Nanobody design against a Staphylococcus Thoeris anti-defense 2-like protein

The starting design is a 123-residue nanobody (VHH) set against a Thoeris anti-defense 2-like domain-containing protein from Staphylococcus, possibly just one domain of it. All structures and binding outcomes here are computed predictions, and none comes from an assay.

Target sequence: MNIQEATKLAMKQGKAIYRKDLRNEGLRGEILPTNDPFHGMIYTIADKKSYKQRWQPMAEDLISNEWFVLGE

Starting nanobody: QVQLVESGGGLVQAGGSLRLSCAASGSLSDYVTMGWYRQAPGKERELVAAINGDGEIYYADSVKGRFTISRDNAKNTVYLQMNSLKPEDTAVYYCNFKDFYYEDDHLYRRIYWGKGTPVTVSS

Modelled complex:
């Protein structure tokens, strides 16, 4: 999925999105999409206390087609 | 199984005040963002005010200085004090709870909506 499709689906399900290509390289970052004015897109790495980190997208993140919703 | 129950809406003259309340029944996590949305006829639903689990507050520009959001964590209740009401504030007001929780080291979000409470401000 591209980021638009993945974000729409993930918002309906209340789940995070991830890049599968990065996951295959061992990178475990996840993004929980929200319209919350305090956080927006929340970045997490298997750490319950990281919900305060706002995601900083790179240009490659915005154009990637390797986006998936957590939990398949 | 969380239900939100709104109260405090009604008819009021311009310049008047109303206080909305919304209480949650059921179990919520340790981190909940509580808020108020409104929808006027023929318009999209808009965020009016929100307060997060850390106590940070957001107001839409159209209500700043007139509306005050607050919460009572012991009662799982959010309030909206609406002062200096204008006819443009006429809408159905919805409370909204965003419950953020971890399961197996993943962050999830559940969204709960109230049924809505009508507010009419007459000129």
């Amino acid at each position: 999925m591209n980021i638009q499709e993945a974000t729409k689906l993930a918002m309906k399900q209340g789940k995070a999105i991830y890049r599968k290509d990065l996951r295959n390289e061992g990178l475990r970052g996840e993004i929980l999409p929200t319209n919350d004015p305090f956080h927006g897109m929340i970045y997490t790495i298997a750490d319950k206390k990281s919900y305060k980190q706002r995601w900083q997208p790179m240009a490659e993140d915005l154009i990637s087609n390797e986006w998936f919703v957590l939990g398949e | 199984q969380v239900q939100l129950v709104e109260s405090g809406g009604g008819l009021v003259q311009a310049g008047g005040s109303l206080r909305l309340s919304c209480a949650a029944s059921g179990s919520l996590s340790d981190y909940v963002t509580m808020g108020w949305y409104r929808q006027a006829p023929g318009k999209e639903r808009e965020l009016v005010a929100a307060i997060n689990g850390d106590g940070e507050i957001y107001y839409a520009d159209s209500v700043k200085g007139r509306f005050t959001i607050s919460r009572d964590n012991a009662k799982n209740t959010v309030y909206l004090q609406m002062n200096s009401l204008k006819p443009e504030d006429t809408a159905v007001y919805y409370c909204n709870f965003k419950d953020f929780y971890y399961e197996d080291d993943h962050l999830y979000r559940r969204i709960y909506w109230g049924k809505g409470t009508p507010v009419t401000v007459s000129s």

Residues are numbered sequentially along each chain, not by an antibody scheme. The nanobody's T33 in CDR1 and A50, N52, E56 and Y58 in CDR2 gather around F38 on a target loop, with framework L47 against the neighbouring P37. Its Y31 leans on the target's H39 and Y51, and its D54 forms a salt bridge with the target's K52. In CDR3, F100 and L107 cover the target's strand residues L32 and I42, while H106, Y108 and R109 reach the target's E30, K15 and G14 respectively.

1. What happens when I51F in CDR2 is combined with F100H in CDR3? The design ranks worse than the start, and both replacements are dropped. I51 only grazes the target's F38, whereas F100 lies against its L32, T34 and I42. The variant cannot be placed reliably on the target. A smaller, more polar histidine may suit that largely hydrophobic patch poorly, but the effects of the two replacements cannot be separated.

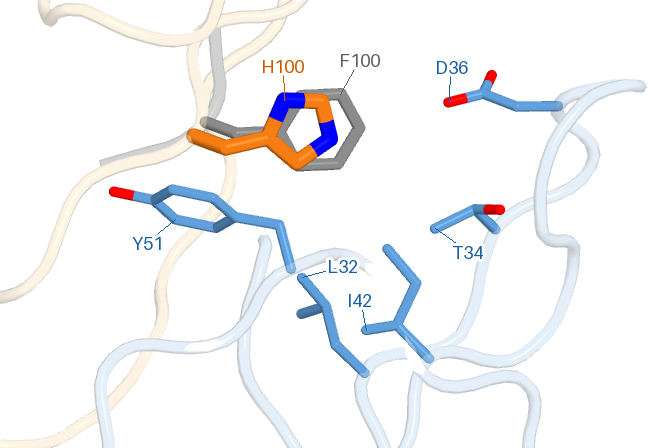
F100H beside the target's L32, T34, D36, I42 and Y51, with the old side chain gray, the new one orange and target residues blue. Dashes in these pictures mark polar contacts in a single prediction; only those that persist from model to model count as bonds in the text.

2. How does the nanobody fare with Y31D in CDR1 and Y102W in CDR3? Predicted binding is stronger, making this the best design so far. D31 gives up the tyrosine's contacts with the target's H39 and Y51 and takes over the salt bridge to K52 from the nanobody's D54. W102 rests on the target's T44 and S50, where Y102 touched D47, K48 and Y51 and hydrogen-bonded to the D47 backbone. Either the new charge pairing or the broader ring could help, and both are carried forward.

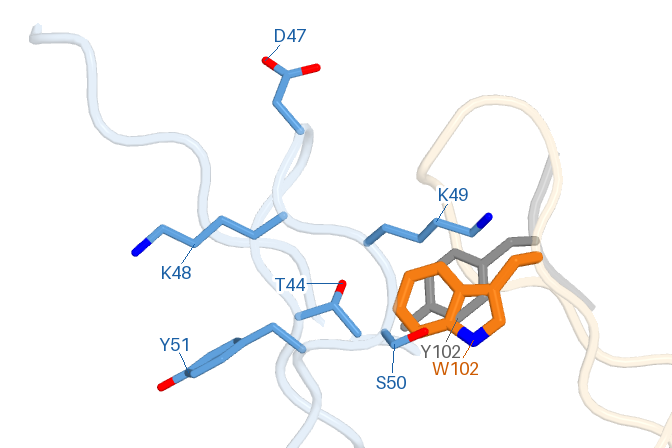
Y102W with the target's T44 and residues D47 to Y51.

3. What comes of A50I and Y58M, both in CDR2? Together they underperform in silico and are discarded. I50 adds the target's P37 to alanine's contact with F38, and M58 touches the same two residues as the tyrosine did. However, the nanobody's L47 loses P37, and its F100 shifts from the target's D36 to H39. Losing a flat ring against proline and phenylalanine may be costly, though the branched isoleucine could also be responsible.

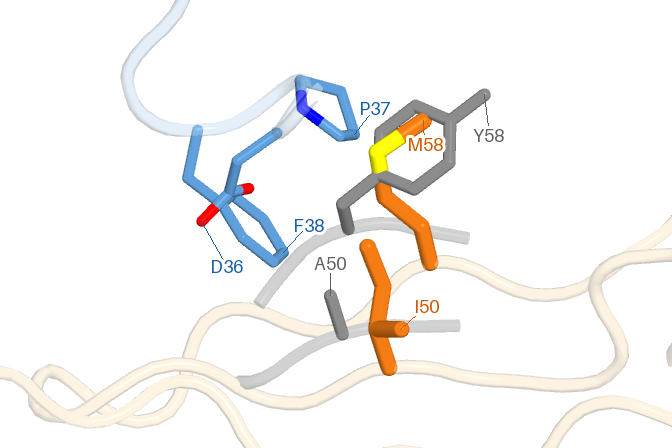
A50I and Y58M beside the target's D36, P37 and F38.

4. How does H106D in CDR3 compare with the best design so far? It is a poorer predicted binder, so histidine stays. H106 hydrogen-bonds to the target's E30 and lies against L70; with aspartate, the model finds no dependable binding arrangement. A likely reason is that aspartate cannot donate that hydrogen bond and brings a negative charge toward the glutamate.

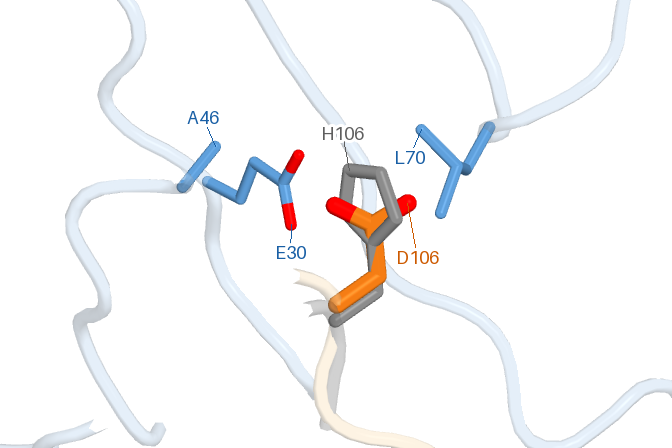
H106D near the target's E30, A46 and L70.

5. What does I51M do in CDR2? The design ranks about the same, and the replacement is not kept. Methionine, like isoleucine, only brushes the target's F38. The nanobody's R109 picks up side-chain contact with the target's M11 and L32, to no evident benefit. Position 51 seems too peripheral for this hydrophobic exchange to matter.

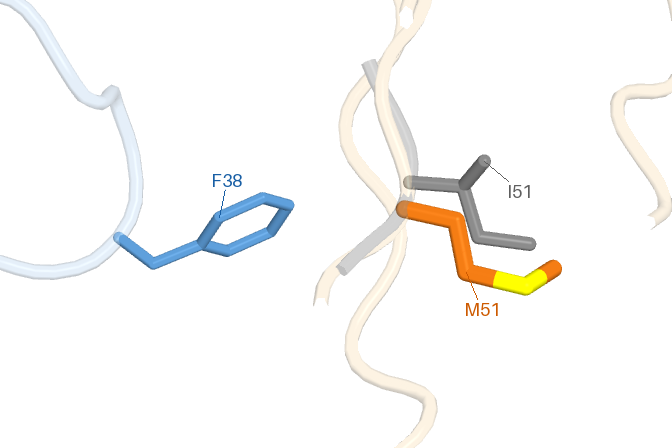
I51M near the target's F38.

6. And D31W, in CDR1? Predicted binding is far weaker, and D31 is retained. Tryptophan removes the charge that pairs with the target's K52, and the complex no longer settles into a trustworthy arrangement. The lost salt bridge is a plausible cause. Since the starting design binds in the model with tyrosine here, tryptophan's extra bulk may contribute too.

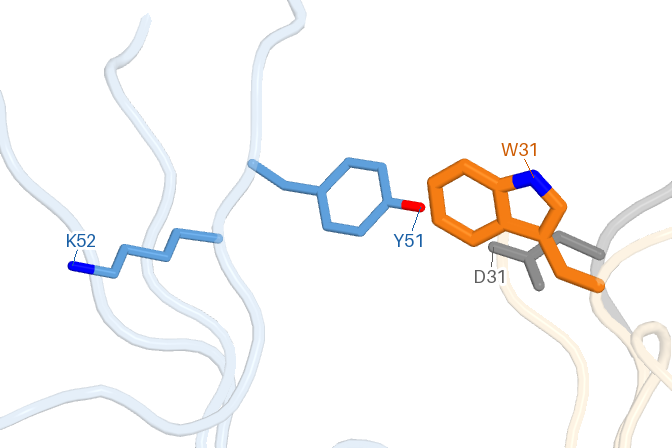
D31W beside the target's Y51 and K52.

7. Where does E56W in CDR2 leave the design? It ranks far worse and is set aside. E56 lies against the target's F38, presumably through the carbon portion of its side chain. Tryptophan might seem a natural partner for phenylalanine, yet the variant's position on the target becomes uncertain. Perhaps the large, rigid ring finds no room among the other nanobody residues around F38.

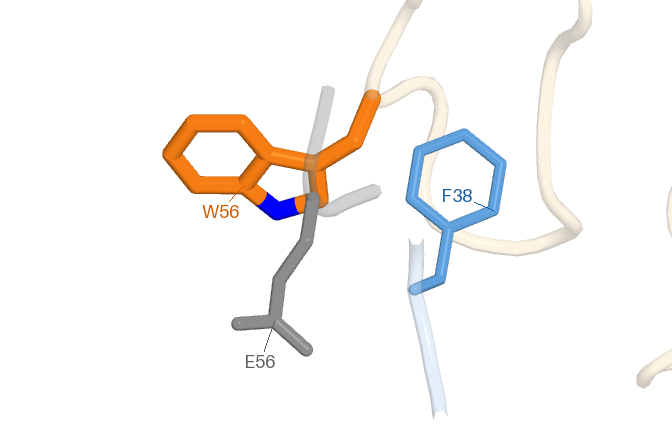
E56W next to the target's F38.

8. What is the effect of A50M in CDR2? Predicted binding is essentially unchanged, so alanine remains. Methionine reaches beyond the target's F38 to D36 and P37, but the nanobody's T33 loses a hydrogen bond to D36, and its F100 moves from D36 to H39. The gains and losses may cancel: a longer side chain here appears to displace contacts as well as make them.

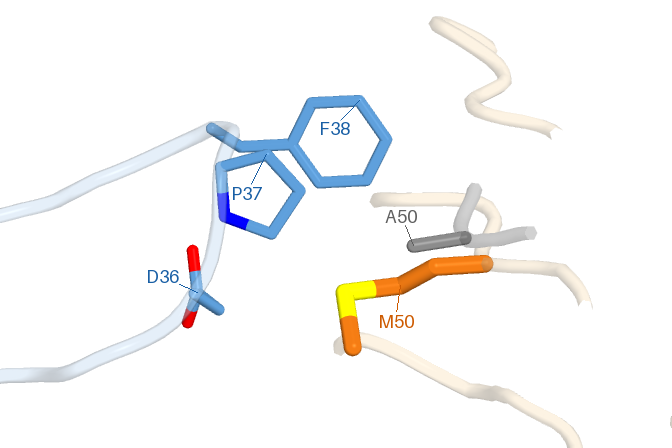
A50M with the target's D36, P37 and F38.

9. How does I57F in CDR2 turn out? It ranks level with the best design so far and is not adopted. Both side chains make only glancing contact with the target's F38, so the added ring apparently has little to engage.

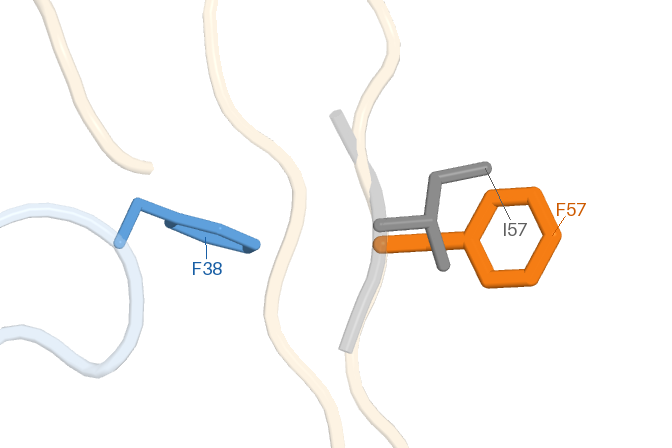
I57F near the target's F38.

10. What follows from G53S in CDR2? The variant outperforms in silico and becomes the best design so far. Neither glycine nor serine touches the target consistently, and the one new contact is elsewhere, between the nanobody's L107 and the target's K52. The contacts do not clearly explain the gain. Serine allows fewer backbone shapes than glycine and might steady the loop.

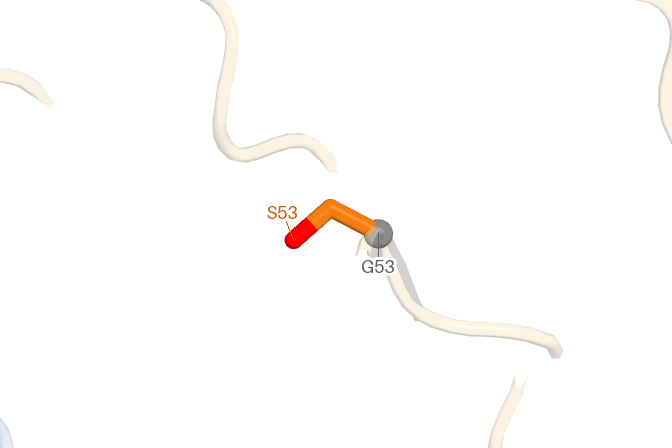
G53S, with no target residue close enough to be drawn.

11. How does the design respond to R109L in CDR3? It is a better predicted binder, and L109 is carried forward. Arginine hydrogen-bonds to the backbone of the target's M11 and P33. Leucine gives up those bonds and nestles against the target's L32 and T34, while the backbone-to-backbone hydrogen bond with G14 survives. A compact nonpolar side chain probably suits this spot by extending the hydrophobic contact that F100 and L107 already make with the target's L32.

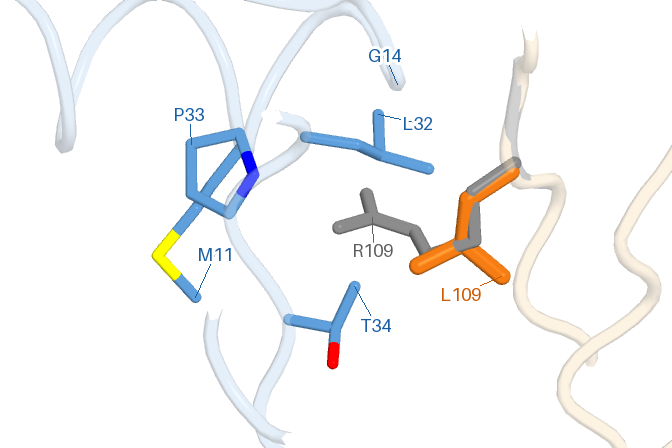
R109L among the target's M11, G14, L32, P33 and T34.

12. What about N52Y in CDR2? Predicted binding is weaker, so the asparagine is kept. N52 touches the target's F38, and tyrosine adds H39 and D36, including a hydrogen bond to the latter. Meanwhile the nanobody's T33 loses its own bond to D36, and both T33 and A50 lose F38. The ring seems to gain its contacts by pushing its neighbours off the target loop.

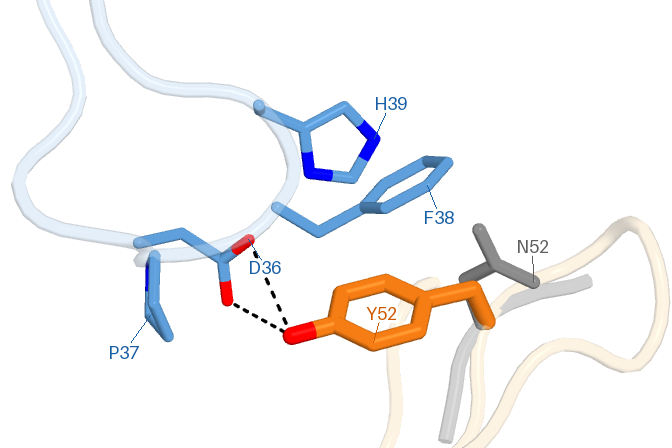
N52Y beside the target's D36, P37, F38 and H39.

13. What happens if W102Y restores the original CDR3 residue? The ranking hardly moves, and tryptophan stays. In the best design so far, W102 touches the target's T44 and K49; tyrosine touches K49 and S50 and hydrogen-bonds to the S50 backbone. Either ring appears to serve. This hints that Y31D mattered more in round 2, although the design has changed since then.

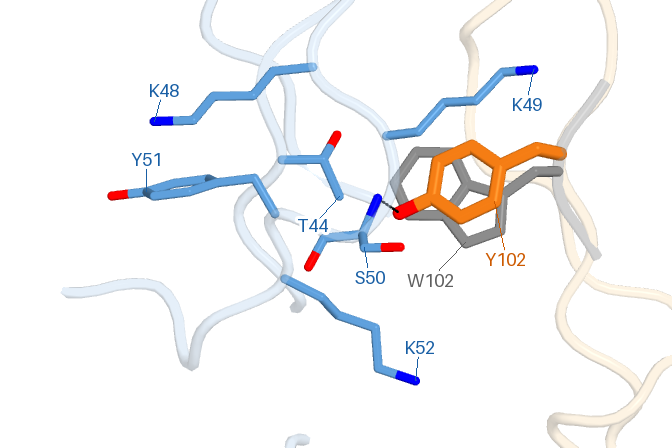
W102Y with the target's T44 and residues K48 to K52.

14. How does I57V in CDR2 perform? It is neither a better nor a poorer predicted binder, and is not taken up. The shorter valine still just skims the target's F38. Elsewhere, the nanobody's T33 gains nonpolar contact with the target's D36, and its D105 moves away from the like-charged D47 of the target, without noticeable benefit.

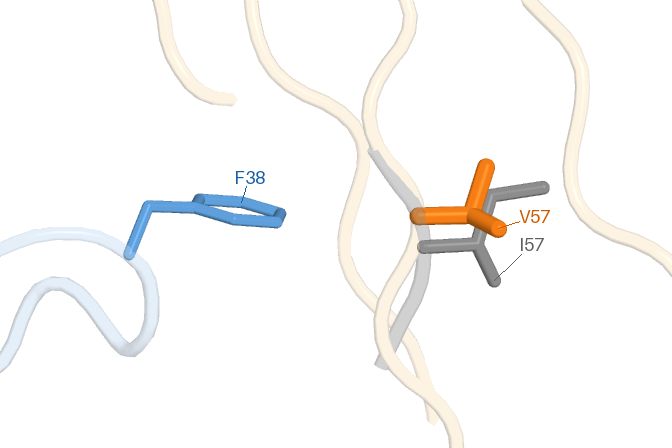
I57V near the target's F38.

15. And I57L at the same position? Predicted binding holds steady, leaving isoleucine in place. Leucine has the same marginal contact with the target's F38. Together with phenylalanine and valine, it suggests that the size and branching of a hydrophobic side chain matter little here.

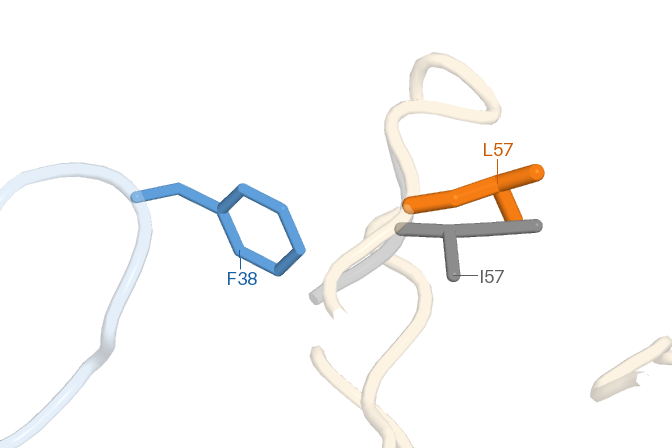
I57L near the target's F38.

16. What results from pairing I57P in CDR2 with F100Y in CDR3? The pair ranks better, and both enter the best design so far. Y100 keeps phenylalanine's contacts with the target's L32, T34, D36 and I42, adds H39, and hydrogen-bonds to D36. P57 remains at the fringe of the target's F38. Tyrosine is the likelier contributor, offering a hydroxyl to the aspartate while preserving the ring. Proline could also stiffen CDR2, however, and neither replacement is tried alone.

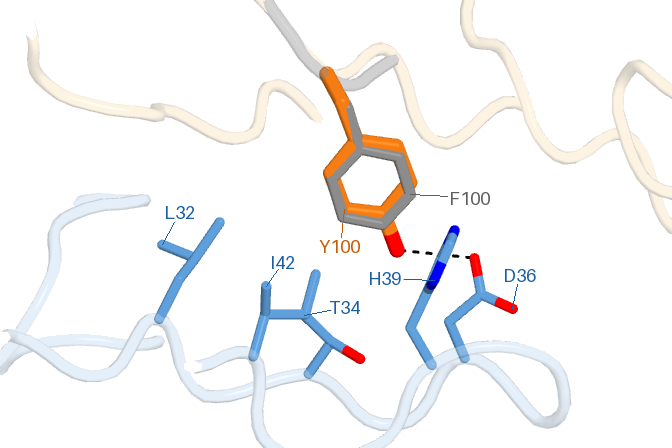
F100Y among the target's L32, T34, D36, H39 and I42.

17. What does K98R change in CDR3? The design ranks much as before, so lysine is retained. Both side chains lie against the target's D36 without forming a salt bridge in the model. Two long, positively charged residues seem interchangeable here.

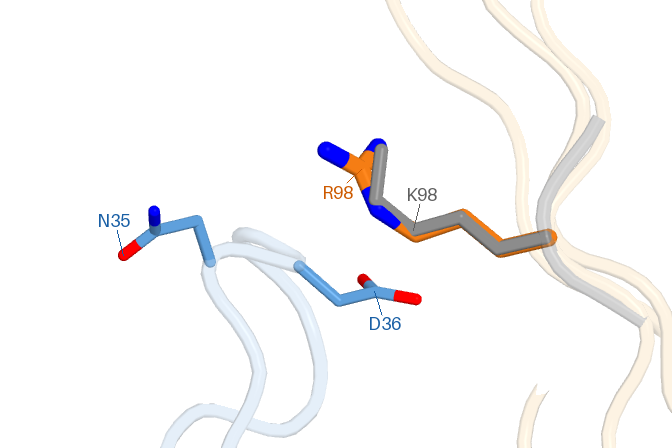
K98R beside the target's N35 and D36.

18. How does L109W in CDR3 fare? It underperforms in silico, and leucine stays. Tryptophan keeps the backbone bond to the target's G14 and the contact with L32, presses against M11 and G14, and hydrogen-bonds to the P33 backbone. But it loses the target's T34, and the nanobody's Y100 loses L32. The larger ring may disturb the hydrophobic cluster that leucine fits into.

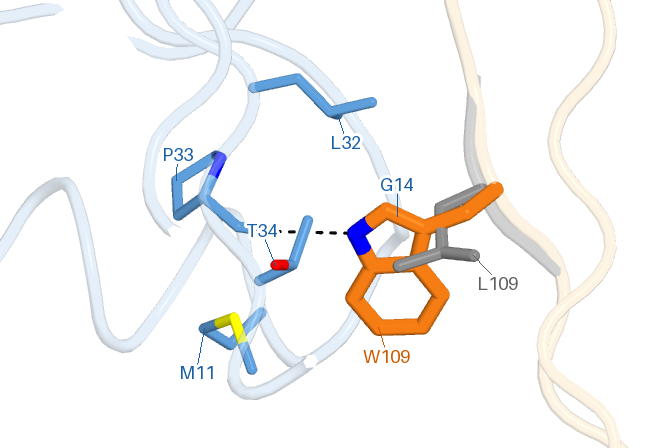
L109W among the target's M11, G14, L32, P33 and T34.

The best design overall is the one from round 16, carrying Y31D, G53S, I57P, F100Y, Y102W and R109L. It ranks far better than the start, and its interface is predicted with confidence.

Final nanobody: QVQLVESGGGLVQAGGSLRLSCAASGSLSDDVTMGWYRQAPGKERELVAAINSDGEPYYADSVKGRFTISRDNAKNTVYLQMNSLKPEDTAVYYCNFKDYYWEDDHLYLRIYWGKGTPVTVSS

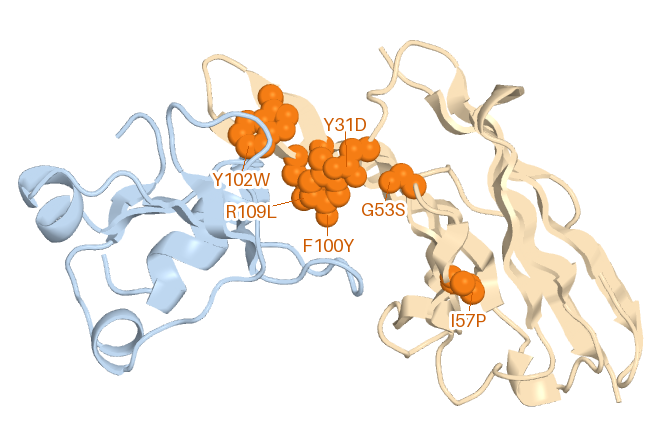
The whole final complex, with the target pale blue, the nanobody pale orange and the side chains that differ from the start as orange spheres.

What does this target want from a binder? The predictions favor hydrophobic cover for its L32, T34 and I42, supplied by the nanobody's Y100, L107 and L109, with leucine preferred to arginine or tryptophan at 109. Polar partners surround that core: nanobody D31 for the target's K52, H106 for its E30, and the hydroxyls of T33 and Y100 for its D36. Position 102 accepts tryptophan or tyrosine, and Y108 rests against the target's K15 and L70.

Around the target's P37 and F38, the predictions favor keeping the nanobody's L47, N52, E56 and Y58, with serine over glycine at 53 for reasons that remain unclear. Position 57 is tolerant, and 98 takes lysine or arginine. They argue against aspartate at 106, tryptophan at 31 or 56, and tyrosine at 52, and show no benefit from enlarging position 50, where new contacts come at the expense of existing ones.